Student: What surface does this nanobody cover on its target, a bacterial DUF3253 domain-containing protein?

Tutor: A helix and the loop after it, plus a strand leading into the C-terminal tail. All structures and outcomes here are computed, with no experimental confirmation.

Student: These are the sequences, each numbered consecutively rather than by an antibody scheme.

Target: MSDADSKITIESATSPGHTQRVDRAKYMAMRKALIAVLLTAPPGITVAEAKAALLPALPDDLFPGGDKAGWWLKAVQLDLEAKGTIGRGPDRPVRLFRVSDQR

Starting nanobody: EVQLVESGGGLVQPGGSLRLSCTASGMSSDFLEMGWYRQAPGNQRELAATISGAGITFYADSVKGRFTISRDKNTVYLQMNSLKPEDTAVYYCHLDIEDDDGDFVDYWGQGTQVTVSS

Modelled complex:
Amino acid sequence: MSDADSKITIESATSPGHTQRVDRAKYMAMRKALIAVLLTAPPGITVAEAKAALLPALPDDLFPGGDKAGWWLKAVQLDLEAKGTIGRGPDRPVRLFRVSDQR
Amino acid sequence: EVQLVESGGGLVQPGGSLRLSCTASGMSSDFLEMGWYRQAPGNQRELAATISGAGITFYADSVKGRFTISRDKNTVYLQMNSLKPEDTAVYYCHLDIEDDDGDFVDYWGQGTQVTVSS
Repeated sequence: MSDADSKITIESATSPGHTQRVDRAKYMAMRKALIAVLLTAPPGITVAEAKAALLPALPDDLFPGGDKAGWWLKAVQLDLEAKGTIGRGPDRPVRLFRVSDQR
Repeated sequence: EVQLVESGGGLVQPGGSLRLSCTASGMSSDFLEMGWYRQAPGNQRELAATISGAGITFYADSVKGRFTISRDKNTVYLQMNSLKPEDTAVYYCHLDIEDDDGDFVDYWGQGTQVTVSS
């Protein structure tokens, strides 16, 4: 399988202009799990709450025993924030919500 | 094509209960969020309660502790207890899904009248 098929380019909301290439399958699985736990009502749920809720939905073959889930969640979160797919509230700890295209 | 079928509204006395239901069909994937918005005459539509595809719930402060949202497959229910005249509104089922292009798309029910009056 070619590198283009196995990798995806991600951005970072906290590092504008920076990109990196990451495993496509792990990215997509984490993305699916994250968007399934987030609501559109701001300010949303904390990152810790999102992680706890999405861990059971992660494919075990890609995230054995939840391995590296924290890293992947952060990577996907920052990419989706950069793309405007999700937003964060103004307070700490950070709360996340999904931005609807119809808003 | 996506369709929403709502039921369960009506007239009740203060302190009474109603249960709304909404069934979503015609979707190519599981929903991201389903819930209920409400609109009283002369007011803007406001969120009452929602549930994510993974089961995370949210309630407006005005209904918290009195309303319970729950899910069975593609059907969501809103159990409304201890109803007050202030809960009188048209309740709209809301569905949010990711389409085939990766965009989030909203669908709305026709609305169900809930009236709380002596």

The first candidate swaps alanine 54 to glycine and phenylalanine 58 to asparagine, in CDR2. Ala54 touches target Ala36 and Val37, with a backbone hydrogen bond to Ala36; Phe58 touches target Ala41. Does it hold on as well as the start?

Tutor: No, far less well in the prediction, with no reliable placement. Both swaps remove nonpolar surface, but their effects can't be separated here.

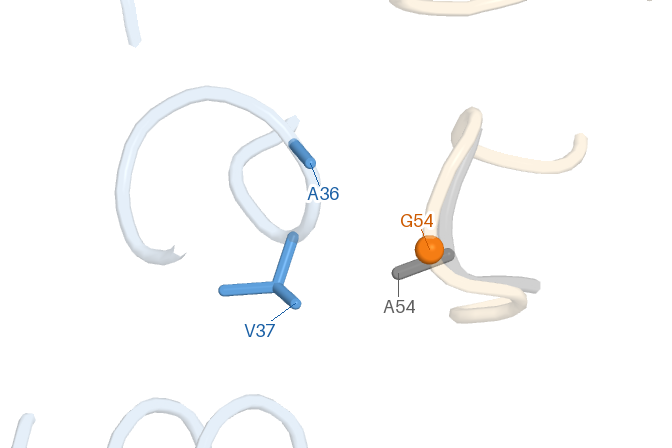
Alanine 54 to glycine beside target Ala36 and Val37, with the old side chain gray, the new orange and target residues blue. Dashes in these pictures mark polar contacts in a single prediction; the text follows the consensus of the predictions, so the two can differ.

Student: Glycine 102 to arginine changes a CDR3 residue that grazes target Arg31. Improvement or regression?

Tutor: A predicted improvement, making this the reference, our best so far. Arg102 lies against target Met28, which may outweigh the like charge of nearby Arg31 and a lost contact between binder Asp106 and target Gln102.

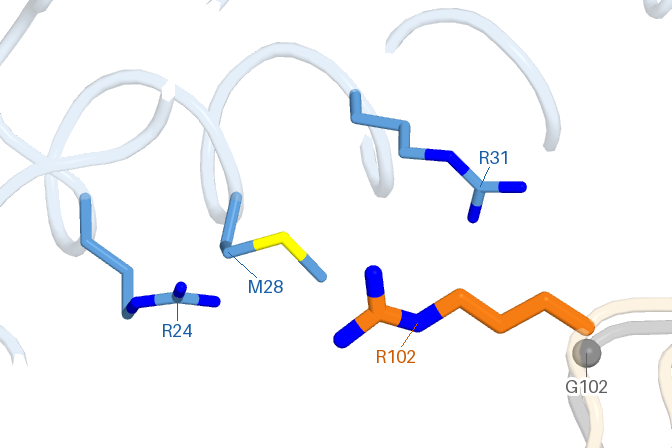
Glycine 102 to arginine near target Met28 and Arg31.

Student: Phe104, in CDR3, rests against target Ile35, Thr85, Arg98 and Ser100. Does phenylalanine 104 to tryptophan make a weaker or stronger partner?

Tutor: Much weaker, the prediction says, and its position is uncertain. The larger ring probably doesn't fit among those neighbours.

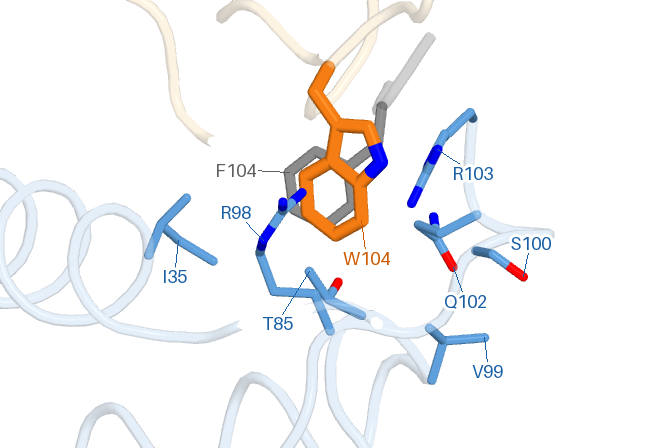
Phenylalanine 104 to tryptophan amid target Ile35, Thr85, Arg98 and Ser100.

Student: Binder Glu98 forms a salt bridge with target Arg31. Does the grip survive glutamate 98 to glutamine?

Tutor: The predicted grip is far poorer, without a trustworthy arrangement. Glutamine is similar in size but neutral, so the charge seems to matter.

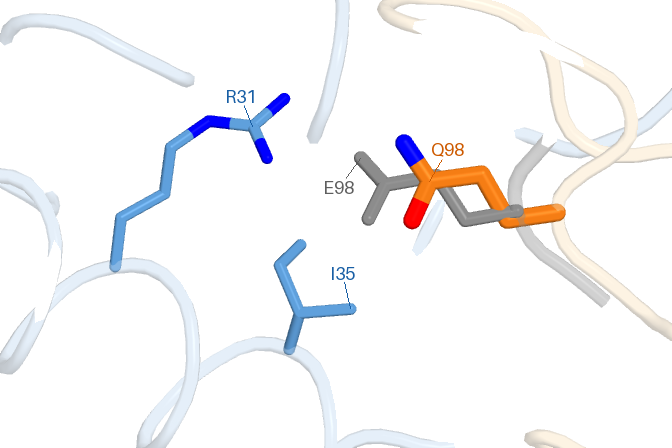
Glutamate 98 to glutamine near target Arg31 and Ile35.

Student: Serine 52 to valine alters a CDR2 residue that hydrogen-bonds to target Ala36's backbone and touches Val37. A step forward or back?

Tutor: A long predicted step back, with no dependable docking. Valine lacks the hydroxyl and adds a branch, probably awkward so near the target's backbone.

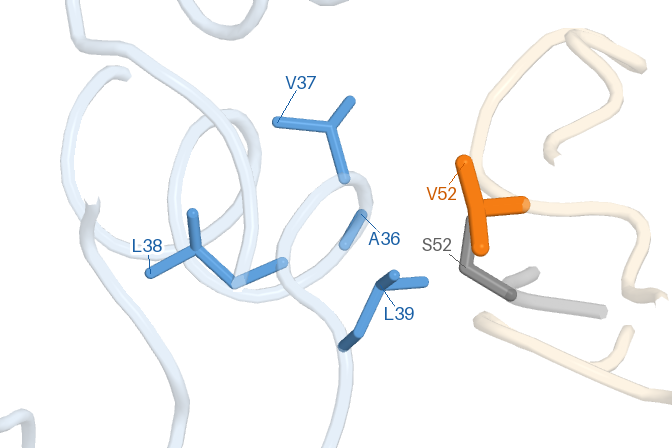
Serine 52 to valine beside target Ala36 and Val37.

Student: Glu33, in CDR1, touches target Leu39, hydrogen-bonds to Thr40's backbone and side chain, and pairs with Arg98. Is glutamate 33 to leucine weaker or stronger?

Tutor: Far weaker, as modelled, and no clear complex emerges. Leucine can supply neither the hydrogen bonds nor the salt bridge, which likely explains it.

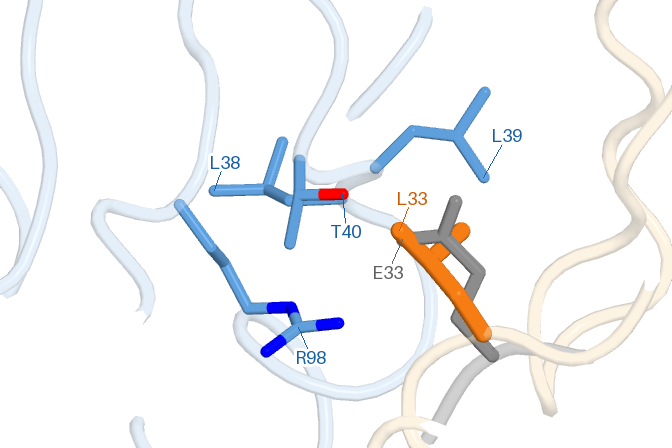
Glutamate 33 to leucine, laid onto the earlier pose, near target Leu39, Thr40 and Arg98.

Student: Binder Thr50 leans on target Leu39. Does the nanobody hold on as well with threonine 50 to histidine?

Tutor: No, it is expected to hold far less well, and its placement is doubtful. A ring may be too bulky there.

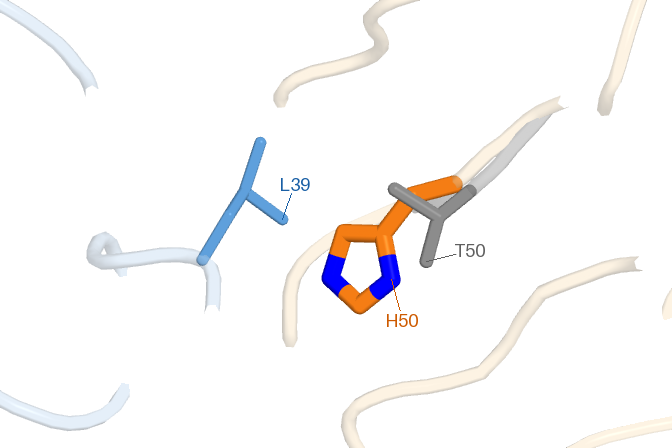
Threonine 50 to histidine, laid onto the earlier pose, beside target Leu39.

Student: Aspartate 99 to phenylalanine changes a CDR3 residue with no consistent target contact. Improvement or regression?

Tutor: A predicted regression. Phe99 finds no lasting partner either, though binder Asp101 gains a backbone hydrogen bond to target Arg31. The contacts don't explain the decline.

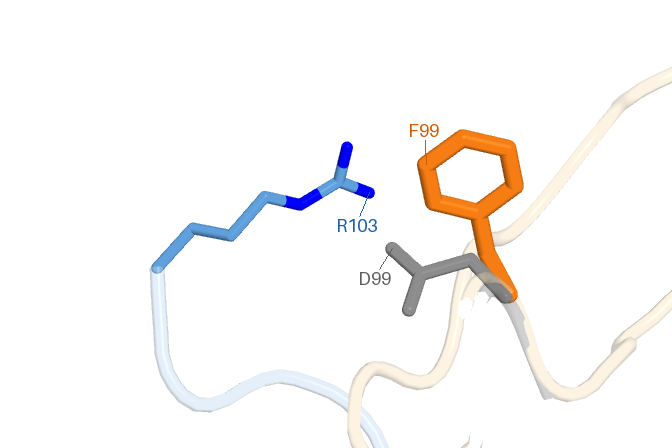
Aspartate 99 to phenylalanine, with target Arg103.

Student: Next come threonine 50 to tryptophan and threonine 57 to phenylalanine. Binder Thr50 contacts target Leu39, which Thr57 only brushes. Weaker or stronger?

Tutor: Much weaker in the prediction, with no settled position. Crowding at 50 would fit the histidine result, but Phe57 could contribute too.

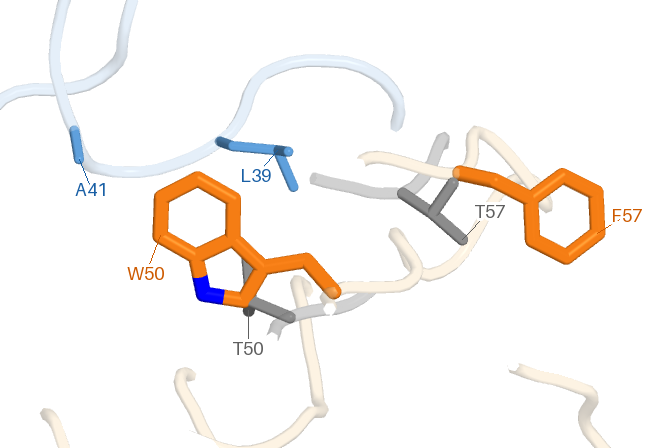
Threonine 50 to tryptophan and threonine 57 to phenylalanine near target Leu39 and Ala41.

Student: Phenylalanine 104 to tyrosine adds a hydroxyl to the ring lying against target Ile35, Thr85, Arg98 and Ser100. Does it hold as well?

Tutor: No, predicted binding falls sharply. Tyr104 hydrogen-bonds to target Thr85's backbone and touches Arg98 and Val99, but leaves Ile35 and Ser100. As with tryptophan, the site seems intolerant of anything larger than phenylalanine.

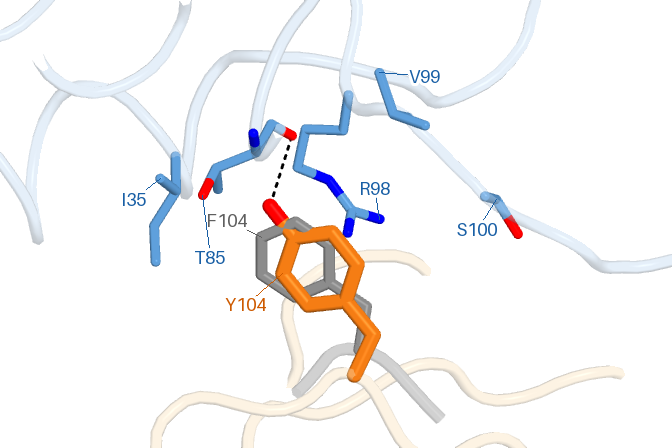
Phenylalanine 104 to tyrosine among target Ile35, Thr85, Arg98 and Val99.

Student: Binder Phe58 touches target Ala41. Is phenylalanine 58 to glutamate a gain or a loss?

Tutor: A large predicted loss, leaving the docking uncertain. A charge probably suits this nonpolar spot poorly, and the earlier asparagine candidate also lacked the ring.

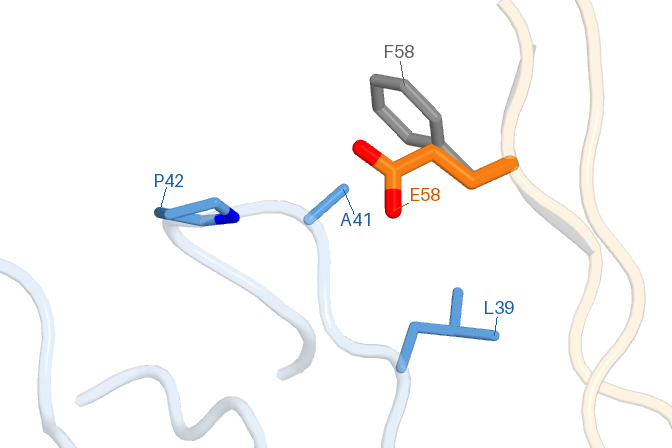
Phenylalanine 58 to glutamate, laid onto the earlier pose, near target Leu39, Ala41 and Pro42.

Student: Gly53, in CDR2, just skims target Ala36. Does glycine 53 to glutamine make a weaker or stronger partner?

Tutor: Stronger, by prediction, and it becomes the reference. Gln53 rests on Ala36, and their backbones hydrogen-bond. Binder Ser52 gains a bond to target Val37's backbone and binder Ile56 reaches target Ile45, while Ala54 loses its packing against Ala36. Replacing flexible glycine may steady the loop.

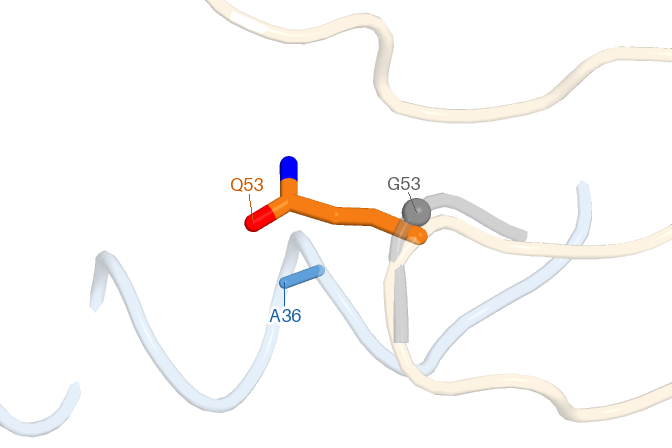
Glycine 53 to glutamine beside target Ala36.

Student: Binder Ser52 now bonds to the backbones of target Ala36 and Val37. Is the hold preserved with serine 52 to tyrosine?

Tutor: No, the modelled hold is far worse, with no credible placement. Considering valine too, this position seems to need a small side chain as well as a hydroxyl.

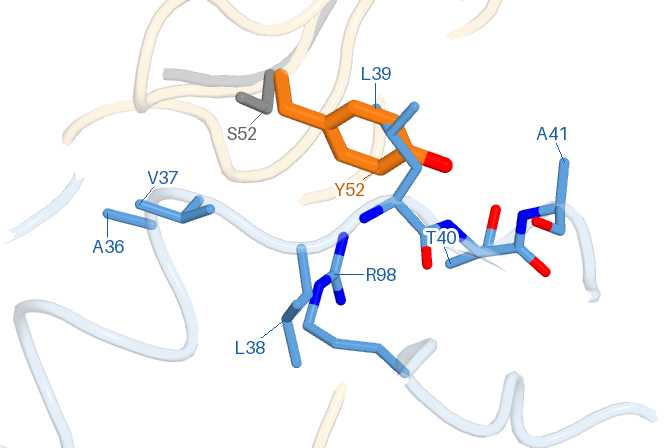
Serine 52 to tyrosine, laid onto the earlier pose, near target Ala36, Val37 and Leu39.

Student: What about alanine 54 to glycine alone? Binder Ala54 touches target Val37 and shares a backbone bond with Ala36. Improvement or regression?

Tutor: A predicted regression. The backbone bond stays, but the Val37 contact goes, suggesting the methyl is useful. Elsewhere, binder Phe58 regains target Ala41, and binder Asp106 loses its bond to target Ser100.

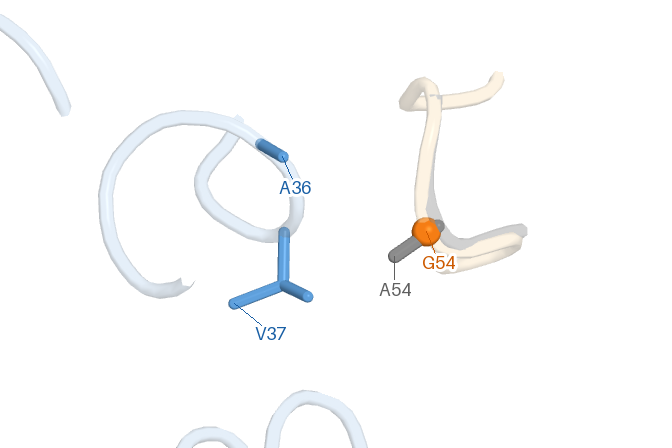
Alanine 54 to glycine next to target Ala36 and Val37.

Student: Now phenylalanine 58 to tyrosine with aspartate 106 to serine. Binder Phe58 here grazes target Leu39, and Asp106, in CDR3, hydrogen-bonds to target Ser100. Weaker or stronger?

Tutor: Stronger, according to the prediction, so both swaps enter the reference. Tyr58 still only grazes Leu39, while Ser106 hydrogen-bonds to target Ser100, Gln102 and the backbone of Asp101. Binder Ala54 regains Ala36, Phe104 adds target Val99, and binder Arg102's charge no longer crowds Arg31. Removing a negative charge near target Asp101 may help, but neither swap is tested alone.

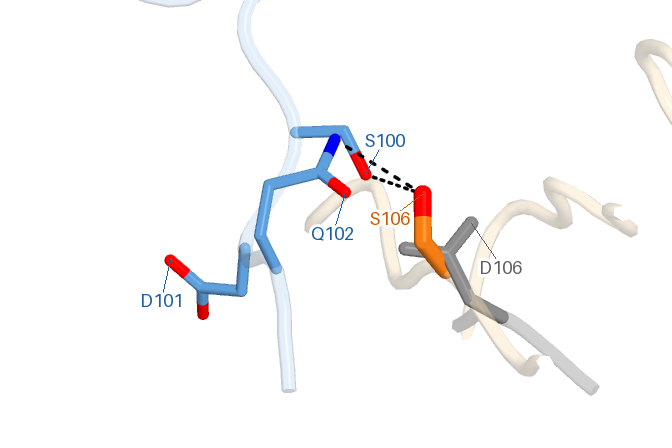
Aspartate 106 to serine beside target Ser100, Asp101 and Gln102.

Student: Leu32, in CDR1, lies against target Ile35 and Arg98. Does it hold on as well with leucine 32 to glutamine?

Tutor: No, far less well, as computed. Gln32 keeps both neighbours, but binder Phe104 loses target Val99. A polar amide probably makes a poor match for greasy Ile35.

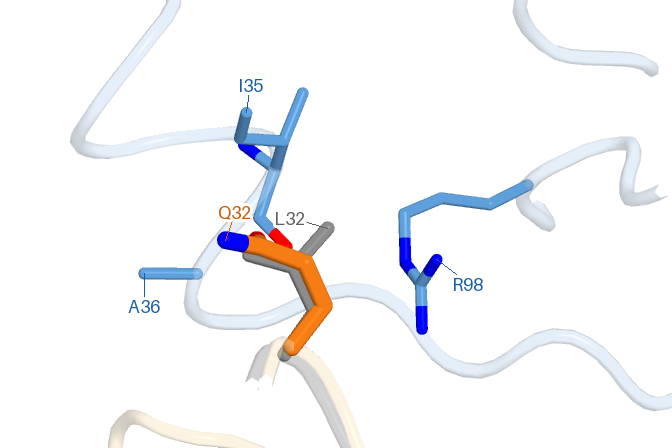
Leucine 32 to glutamine near target Ile35 and Arg98.

Student: Which design is best overall?

Tutor: The one combining glycine 102 to arginine, glycine 53 to glutamine, phenylalanine 58 to tyrosine and aspartate 106 to serine. Its predicted binding is far better than the start's, with a confidently modelled interface.

Final nanobody: EVQLVESGGGLVQPGGSLRLSCTASGMSSDFLEMGWYRQAPGNQRELAATISQAGITYYADSVKGRFTISRDKNTVYLQMNSLKPEDTAVYYCHLDIEDDDRDFVSYWGQGTQVTVSS

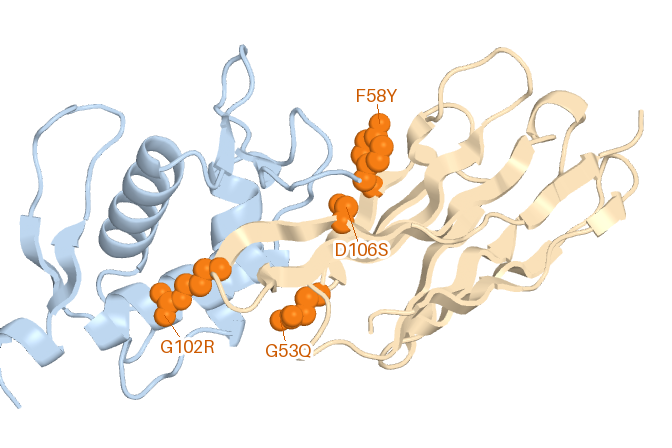
The whole final complex, target pale blue and binder pale orange, with side chains that differ from the start as orange spheres.

Student: So what does this target want from a binder?

Tutor: The predictions favor acids facing its arginines: binder Glu33 and Asp96 at target Arg98, and binder Glu98 at target Arg31. They favor nonpolar Leu32 and Phe104 against target Ile35. Along target Ala36 to Leu39, they favor compact Thr50, Ser52 and Ala54, with Gln53 pairing backbone to backbone. Binder Arg102 covers target Met28, and Ser106, alongside an aromatic ring kept at 58, appears to suit the target's polar tail.

They argue against neutralizing the binder's Glu33 or Glu98, enlarging 50, 52 or 104, putting glutamine at 32 or glutamate at 58, trimming 54 to glycine, or placing phenylalanine at 99, where it meets no partner.